# A Nanobody Against a TonB Family Protein: Reading the Interface Residue by Residue

## The two chains

The target was a TonB family protein from Alcaligenaceae, and the sequence shown may be one domain of it. The binder was a nanobody, a single antibody domain that makes contact mainly through three loops, CDR1 to CDR3. Residues are numbered sequentially along each chain, not by an antibody scheme.

Target sequence: MFVVRCLRWVGGLIAVLGFCGAAAAMQAEAKFSFDLARMSLHEALQKYSSLTGRSVIYDSGQMRGRYSSALQGQYTLDDALDLLIAGSGMEISYATARAVSLIMAPSAQSGRFAIAPSTASRPARQRYYGRLQAKLRRMLCADPALEAGAYRLVLQFRITPTPPSVDLLHVIASGRPELEPMILAALHGQPLEAPPPGFGQPVTLLIPARSGQQEGGCAP

Starting nanobody sequence: EVQLVESGGGLVQPGGSLRLSCTASGMTSPLRGMGWYRQAPGNQRELAATIFSKGPTYYADSVKGRFTISRDKNTVYLQMNSLKPEDTAVYYCHLRLRDDDGYYANYWGQGTQVTVSS

The predicted pose of the binder on its target:
């Protein structure tokens, strides 16, 4: 006899405790304690990352002369980071539970810059992101000099409309800035599949580093 | 289409008060935060105050203790007390959205003029 279901209480013992798949979402709501003074933004982000385990990815050249807000209290990952970087001139462009990328806030003199959310359906967006990530990973893995998978990689770019290709590419290779021009040369102008209608841009892709015990990110 | 409608600007003497309001509509993603940027002539746009969707607030040092931000659903308010000539600027309503995939978007209103004349 085989019964696998999550069961808390049912009159009489009818079922065995089964798998309950709701627990993973609760970590996004967890609060962390912070006691950080105002400091250089680079230092503040390193302390945030160390405290939370969340990776923060940014162009190190954009950190000069930027300072954090002081942060005391209990906050979620997202609230803490938003408060910490508020007023620094940086803002979040993309975030997951494990990682976040920062960009410079648009200049008021630029006027109308916005990152528009996608109007494409969630399944269409996720299917396209999957194909896009697979294609870009294959292209990076085709050149062993890029050492794909050995570092965290953030790619931010636009997709041209006709024909679809990589445009306005910004590359952040964490701890390997000498590889960024090579990655740019490998990916800029590369043809892409057309995105679904209403697909949000610019596109941000995070390619995490493989663990230290695993051979490079290009292995099956 | 996302739209932001600001109101409440105007001319006031130093030490006076104004209350700005902004209503957001047409959002296709959950609200992450609402707030106010300001821009004085010849300067870059700066963040003055923001309130995040779960309630935390931020204030720039230049306005802390004088300005109070609050939000009711899709409307954000900025109570500006003890106004100074250096508060003279165009005030832009700011909206942050975050979709289920983790992408952020930012929108600004057309702005409302605040003038503090000595």
């Amino acid at each position: 006899m085989f019964v696998v279901r999550c069961l808390r209480w049912v009159g009489g013992l009818i079922a065995v405790l089964g798998f309950c798949g709701a627990a993973a979402a609760m970590q996004a709501e967890a609060k962390f304690s912070f006691d950080l003074a105002r400091m250089s933004l680079h230092e503040a982000l390193q302390k945030y990352s160390s405290l939370t385990g969340r990776s923060v990815i940014y162009d190190s050249g954009q950190m000069r002369g930027r300072y954090s807000s002081a942060l005391q209290g209990q906050y979620t990952l997202d609230d803490a980071l938003d408060l910490l970087i508020a007023g620094s001139g940086m803002e979040i462009s993309y975030a997951t539970a494990r990682a976040v990328s920062l960009i410079m806030a648009p200049s008021a003199q630029s006027g109308r810059f916005a990152i528009a959310p996608s109007t494409a359906s969630r399944p269409a967006r996720q299917r396209y992101y999957g194909r896009l990530q697979a294609k870009l990973r294959r292209m990076l893995c085709a050149d062993p000099a890029l050492e794909a998978g050995a570092y965290r990689l953030v790619l931010q770019f636009r997709i041209t409309p006709t024909p679809p290709s990589v445009d306005l590419l910004h590359v952040i290779a964490s701890g390997r800035p000498e590889l960024e021009p090579m990655i740019l040369a490998a990916l800029h102008g590369q043809p892409l599949e057309a995105p679904p209608p209403g697909f949000g841009q610019p596109v941000t892709l995070l390619i995490p580093a493989r663990s230290g015990q695993q051979e490079g990110g290009c292995a099956p | 289409e996302v739209q932001l409608v600001e109101s409440g600007g105007g001319l006031v003497q130093p030490g006076g008060s104004l209350r700005l309001s902004c209503t957001a509509s047409g959002m296709t993603s959950p609200l992450r935060g609402m707030g106010w940027y300001r821009q004085a002539p010849g300067n870059q746009r700066e963040l003055a105050a923001t309130i995040f969707s779960k309630g935390p607030t931020y204030y720039a040092d230049s306005v802390k203790g004088r300005f109070t931000i609050s939000r009711d659903k899709n409307t954000v308010y900025l109570q500006m007390n003890s106004l100074k000539p250096e508060d003279t600027a165009v005030y832009y309503c700011h909206l942050r959205l975050r979709d289920d995939d983790g992408y952020y978007a930012n929108y600004w209103g057309q702005g409302t003029q605040v003038t503090v004349s000595s």

No binding was measured for anything described here; the structures and the outcomes alike are computed predictions.

## The site

The target's site combined a helix carrying Asp78, Asp79, Asp82 and Leu83, a loop at Ala86 and Gly87, and a strand running from Glu91 to Ala95. Arg122 and Tyr129 lay on nearby helices.

In the starting model, the binder's Arg32 (CDR1) paired with Asp79 and Asp82 and hydrogen-bonded to the backbone of Asp78. Arg96 and Arg98 (CDR3) paired with Asp82 and Asp78. In CDR2, Phe52 lay against Asp82 and Leu83, and Tyr58 against Leu83 and Ala86. Further along CDR3, Gly102 and Tyr104 formed backbone-to-backbone hydrogen bonds with the target's Ala95 and Ser93, while Asp100 and Asp101 paired with Arg122.

## The acidic helix and the strand

For the Ser29→Thr plus Phe52→Gly plus Leu97→Phe design, we'd expect binding to be far weaker than the parent sequence's. Phe52 had covered the target's Asp82 and Leu83, whereas Ser29 and Leu97 only grazed Pro117. The model gave no dependable placement for the variant. Glycine has no side chain to cover Leu83, which may have contributed, but the three mutations were not separated. The parent sequence was kept.

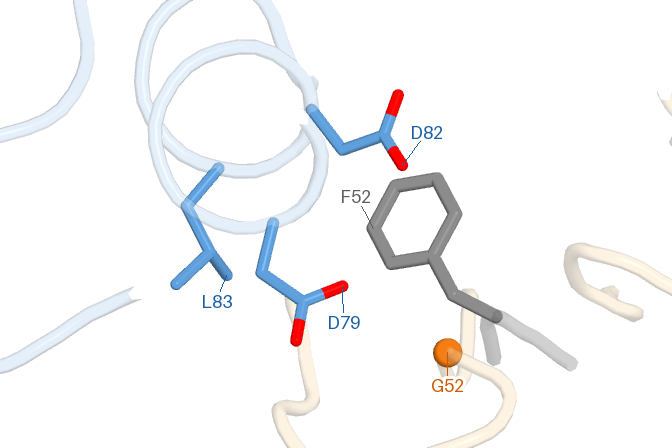
Phe52→Gly beside the target's Asp79, Asp82 and Leu83, with the old side chain in gray, the new residue in orange and the target's residues in blue. The close-ups each come from a single predicted structure, whose polar contacts are dashed; the text counts only contacts that most of the models share.

If the binder takes on Gly102→Glu plus Tyr104→Thr, its engagement with the target will likely be severely impaired. Both CDR3 residues had hydrogen-bonded to the strand through their backbones, and Tyr104 had also rested on the target's Ile92 and Ser93. No trustworthy pose emerged for the variant. One plausible reading is that glutamate put bulk where glycine had none, while threonine gave up an aromatic ring. The starting sequence remained the parent.

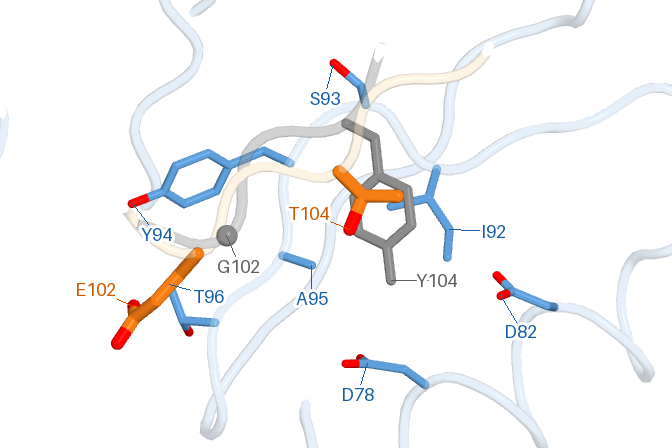
Gly102→Glu and Tyr104→Thr near the target's Ile92, Ser93, Tyr94 and Ala95.

Relative to the parent sequence, Arg32→Glu plus Asp99→Glu plus Ala105→Pro seems, by prediction, to strongly disfavor complex formation with the target. Arg32 had paired with Asp79 and Asp82. Ala105 had sat against Ala116 and Pro117, and Asp99 had only a slight contact with Ser118. The variant's pose was too uncertain to interpret. Glutamate at position 32 would set negative charge against negative charge, a likely problem, though its share of the loss is unknown. The parent did not change.

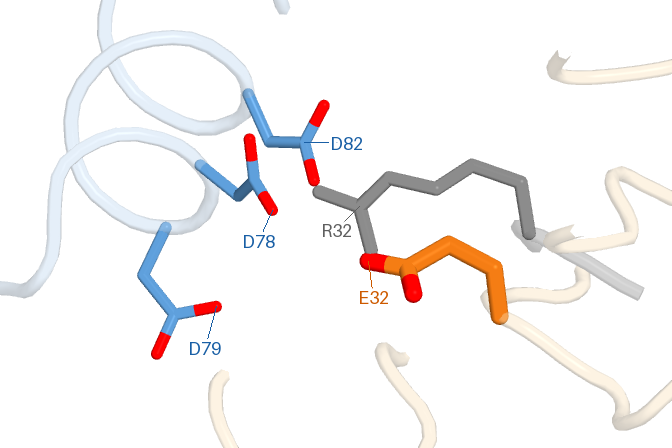
Arg32→Glu facing the target's Asp78, Asp79 and Asp82.

For the Gly102→Glu plus Tyr107→Val design, we'd expect binding to be far weaker than the parent sequence's. Gly102 had shared a backbone hydrogen bond with the target's Ala95, and Tyr107, near the end of CDR3, had made only a marginal contact with Pro117. Again the model offered no reliable pose. The added side chain at position 102 may have crowded the strand, but this pair does not isolate it. Neither mutation was carried forward.

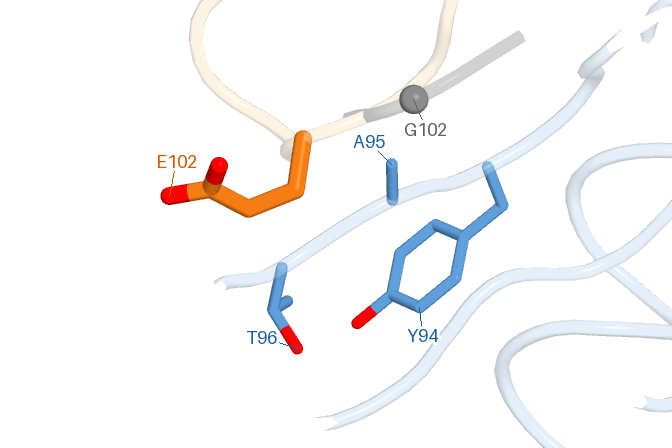
Gly102→Glu beside the target's Tyr94, Ala95 and Thr96.

## The end of CDR3, near Glu91 and Pro117

If the binder takes on Gly33→Ser plus Asn106→Pro, its engagement with the target will likely be enhanced. Position 33, in CDR1, made no steady target contact before or after. Asn106 had hydrogen-bonded to the target's Glu91; Pro106 touched nothing steadily, but the binder's His94 took up a hydrogen bond to Glu91 instead. That exchange accounts for the lost bond, not for the gain, which the contacts leave unexplained. Both mutations were carried forward into a new parent sequence.

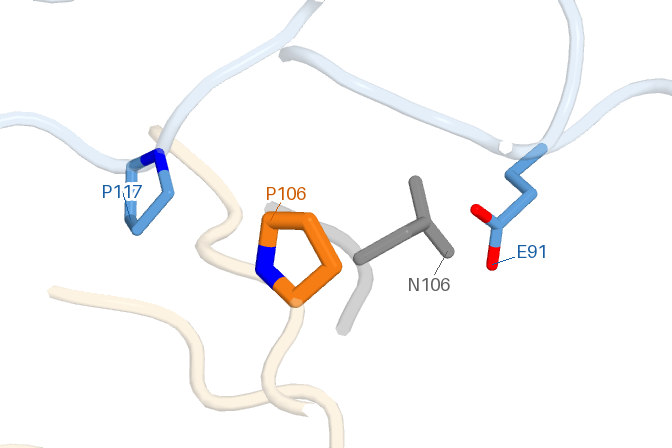
Asn106→Pro near the target's Glu91 and Pro117.

Relative to this new parent sequence, Arg32→Lys plus Pro106→Tyr seems, in the model, to strongly disfavor complex formation with the target. Lys32 kept the salt bridges to Asp79 and Asp82 but lost arginine's hydrogen bond to the backbone of Asp78. Tyr106 gained contacts with Glu91, Ile92 and Ile115, and the binder's Tyr37 bonded to Glu91. In exchange, His94 lost its bond to Glu91, and Arg98 lost one to the backbone of Ala95. Tyrosine's bulk may have disturbed its neighbors. The parent, with Ser33 and Pro106, stood.

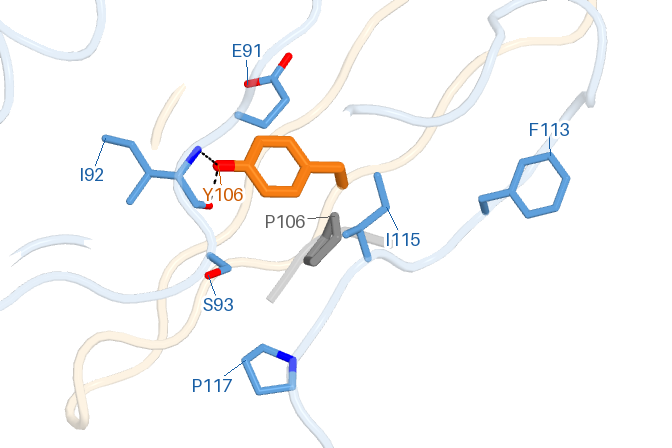
Pro106→Tyr among the target's Glu91, Ile92, Ser93 and Ile115.

For the Tyr103→Met plus Tyr107→Lys design, we'd expect binding to be weaker than the parent sequence's. Tyr103 had rested on the target's Tyr94 and Tyr129 and hydrogen-bonded to Tyr129 and the backbone of Thr204. Met103 kept Tyr94 but otherwise turned to Gln201 and Pro202, and Lys107 lost the packing on Pro117. A new backbone hydrogen bond from the binder's Asp101 to Tyr94 did not make up the difference. Methionine's lack of an aromatic ring may matter beside two tyrosines. The parent was retained.

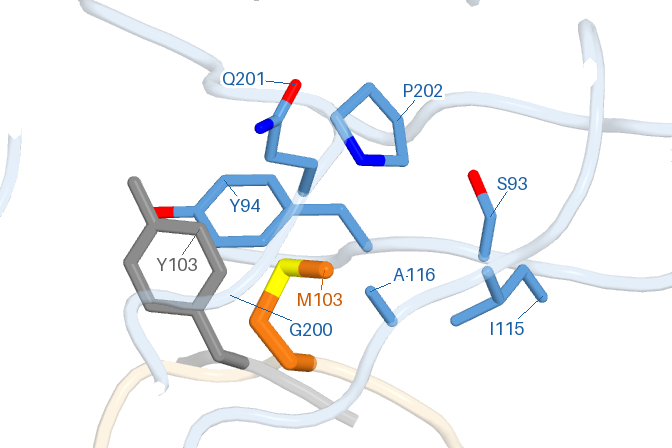
Tyr103→Met near the target's Tyr94, Gln201 and Pro202.

If the binder takes on Gly102→Gln plus Tyr104→Lys, its engagement with the target will likely be severely impaired. In the parent, both positions held backbone hydrogen bonds to the strand, and Tyr104 lay on Ile92 and Ser93. The variant could not be placed with confidence. Glutamine is uncharged, so charge alone need not explain the trouble seen with glutamate at position 102; added size fits both. Lysine, like threonine, also lacks tyrosine's ring. The parent sequence stayed as it was.

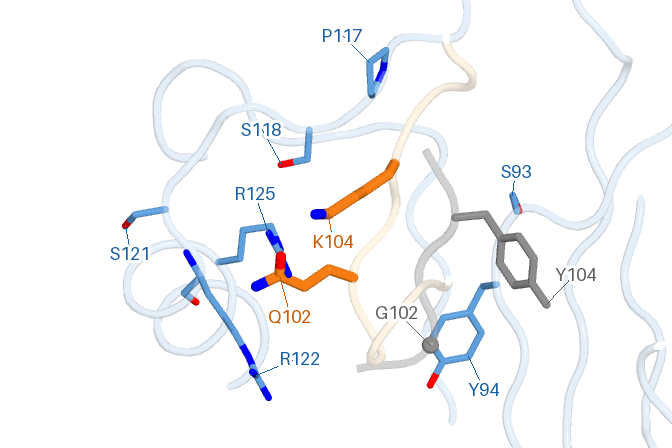
Gly102→Gln and Tyr104→Lys, with the variant laid onto the parent's pose, near the target's Ser93, Tyr94, Pro117 and Arg122.

## CDR2 and the arginine at position 96

Relative to the parent sequence, Leu31→Ile plus Phe52→Tyr plus Ala105→Ser seems, by prediction, to favor complex formation with the target. Tyr52 kept Phe52's packing on Asp82 and Leu83, and position 31 had no steady contact either way. Ser105 gave up the packing on Pro117, and Tyr103 lost its hydrogen bond to the backbone of Thr204. Tyrosine's polar hydroxyl may suit the surroundings of Asp82, but the contacts do not really explain the gain. All three mutations joined Ser33 and Pro106 in the new parent sequence.

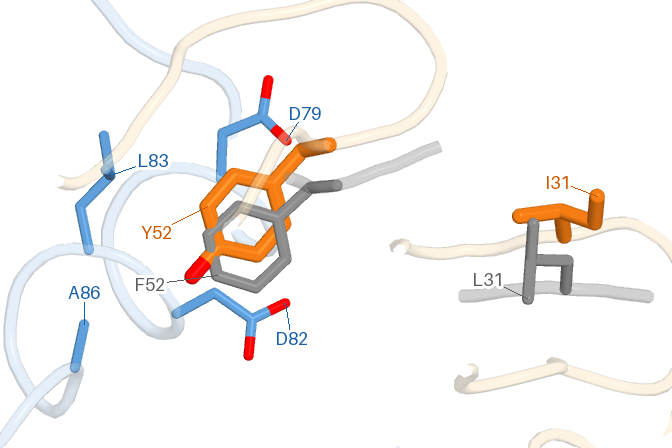
Leu31→Ile and Phe52→Tyr near the target's Asp79, Asp82, Leu83 and Ala86.

For the Lys54→Ser plus Pro56→Val plus Arg96→Gln design, we'd expect binding to be on par with the parent sequence's. Ser54 gained a hydrogen bond to the target's Asp79, and Val56 reached Tyr75 and Leu83 as well as Asp79. Against that, Gln96 lost arginine's salt bridge to Asp82 and most of its contact with Glu91, and Tyr52 no longer packed on Leu83. The gains and losses may roughly have cancelled. The parent was left unchanged.

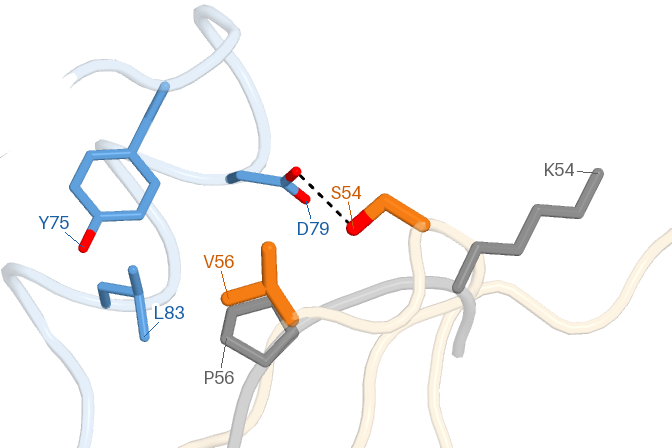
Lys54→Ser and Pro56→Val near the target's Tyr75, Asp79 and Leu83.

If the binder takes on Pro30→Gly plus Arg96→Gln, its engagement with the target will likely be impaired. Pro30 had no steady contact, and neither did Gly30. Gln96 again gave up the salt bridge to Asp82 and kept only faint contacts there and with Glu91 and Ile92, while the binder's Asp101 gained packing on Arg122. Losing a positive charge beside two acids is a reasonable suspect, this time without the new CDR2 contacts. Neither mutation was adopted.

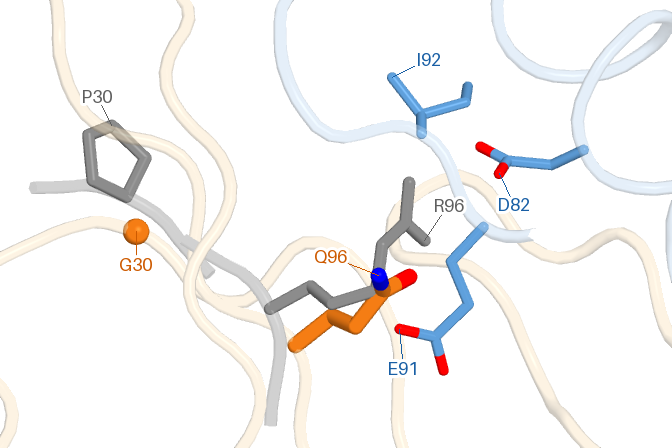
Pro30→Gly and Arg96→Gln, with the target's Asp82, Glu91 and Ile92.

Relative to the parent sequence, Pro56→Val plus Tyr103→Phe seems, in the model, to leave complex formation with the target unaffected. Val56 exchanged packing on Asp79 for packing on Leu83. Phe103 still lay against the target's Tyr94, as Tyr103 had. The hydroxyl lost from position 103 had no steady hydrogen bond in this parent, so an aromatic ring may be enough there. The parent sequence was kept.

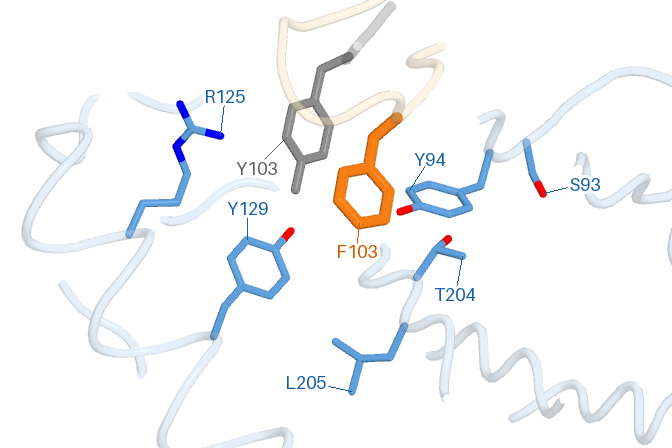
Tyr103→Phe near the target's Tyr94, Arg125, Tyr129 and Thr204.

For the Tyr52→Arg plus Tyr58→Phe plus Asp100→Phe design, we'd expect binding to be far weaker than the parent sequence's. Tyr52 had covered Asp82 and Leu83, Tyr58 had covered Ala86 and Gly87, and Asp100 had only brushed Arg122. The variant had no pose worth interpreting. Arginine's charge should suit Asp82, so the loss of an aromatic ring beside Leu83 is the likelier difficulty at position 52, though three mutations were mixed. The parent held.

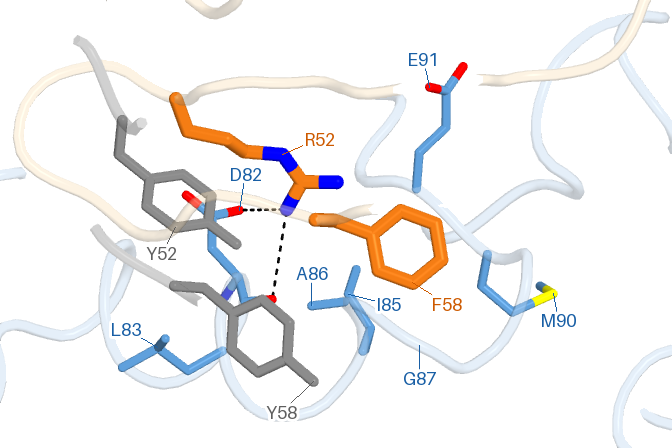
Tyr52→Arg and Tyr58→Phe near the target's Asp82, Leu83, Ala86 and Gly87.

## Tyr104 and Arg32 revisited

If the binder takes on Arg96→His plus Tyr104→Glu, its engagement with the target will likely be severely impaired. His96 lost the salt bridge to Asp82 but hydrogen-bonded to Glu91, and Glu104 even kept its contacts with Ile92 and Ser93. The whole pose shifted, however: Arg32 lost its bonds to Asp78 and Asp79, and Arg98 its bond to the backbone of Ala95. Glutamate, like threonine and lysine, lacks tyrosine's aromatic ring, which may be part of the cause. The parent remained in place.

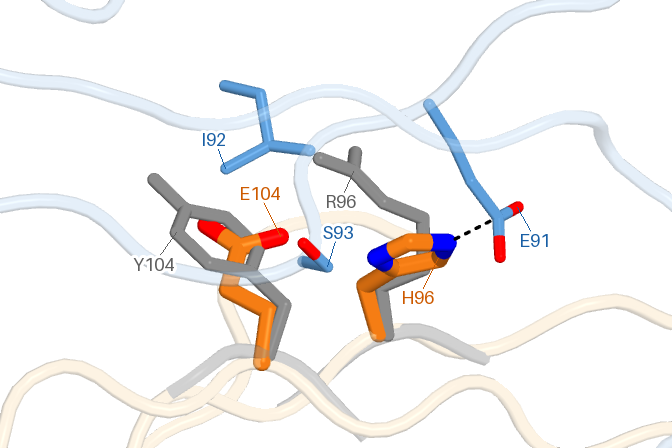
Arg96→His and Tyr104→Glu, with the parent binder laid onto the new pose, near the target's Glu91, Ile92 and Ser93.

Relative to the parent sequence, Arg32→Phe plus Thr57→Val plus Tyr103→Met seems, by prediction, to strongly disfavor complex formation with the target. Arg32 had bonded to Asp78, Asp79 and Asp82, Tyr103 had packed on Tyr94, and Thr57 had barely met Leu83. No firm pose was found. Phenylalanine carries no charge to pair with the aspartates, a likely contributor, but Met103 may have added to the loss. The parent sequence was not replaced.

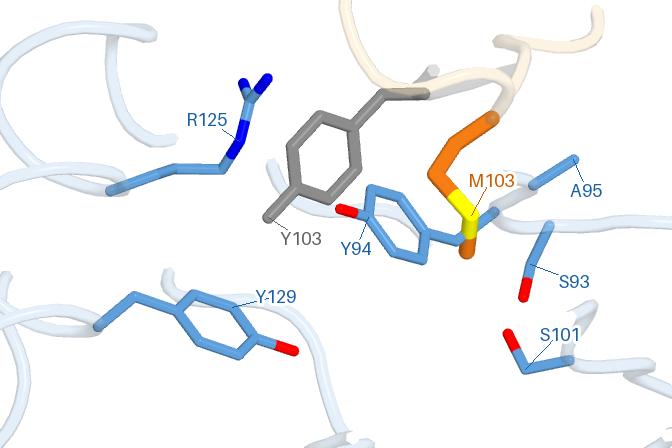
Tyr103→Met, with the variant laid onto the parent's pose, near the target's Tyr94, Arg125 and Tyr129.

## The resulting design

The best design overall carried Leu31→Ile, Gly33→Ser, Phe52→Tyr, Ala105→Ser and Asn106→Pro. It is predicted to bind far better than the starting nanobody, through a confidently modelled interface.

Final nanobody sequence: EVQLVESGGGLVQPGGSLRLSCTASGMTSPIRSMGWYRQAPGNQRELAATIYSKGPTYYADSVKGRFTISRDKNTVYLQMNSLKPEDTAVYYCHLRLRDDDGYYSPYWGQGTQVTVSS

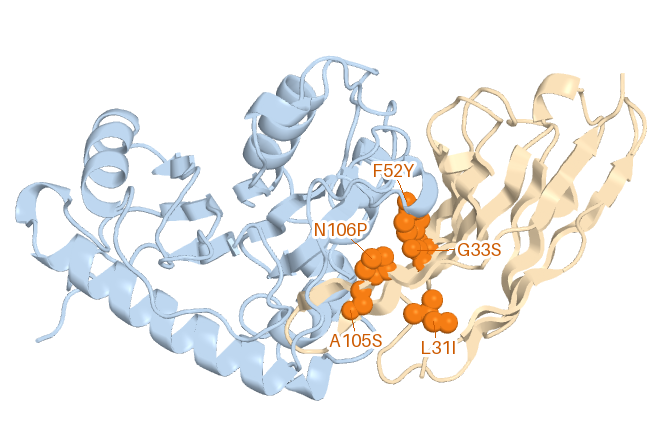
The whole final complex, with the target in pale blue, the binder in pale orange and the side chains that differ from the start as orange spheres.

## What this target wants from a binder

The predictions favor arginine at position 32, facing Asp78, Asp79 and Asp82. Glutamate, lysine and phenylalanine all came with large predicted losses, although always alongside other mutations. Arg96 adds a salt bridge to Asp82, but its loss was tolerated in one combination, so it looks helpful rather than indispensable.

Against the strand, they favor glycine at 102, where both glutamate and glutamine accompanied large losses, and tyrosine at 104, where threonine, lysine and glutamate did. Position 103 seems to want an aromatic ring: phenylalanine was predicted to serve about as well as tyrosine, while both designs with methionine fared worse.

In CDR2, an aromatic residue at 52 suits Asp82 and Leu83; glycine and arginine both appeared in failing combinations. Position 56 accepted valine twice with little predicted change. At the end of CDR3, proline at 106 sat in an improved design and bulky tyrosine in a much poorer one.

The main things to avoid are negative charge facing the aspartates, a side chain at position 102, and the loss of the aromatic residues at 52, 103 and 104. Because every design combined mutations, these remain well-supported suspicions, not isolated effects.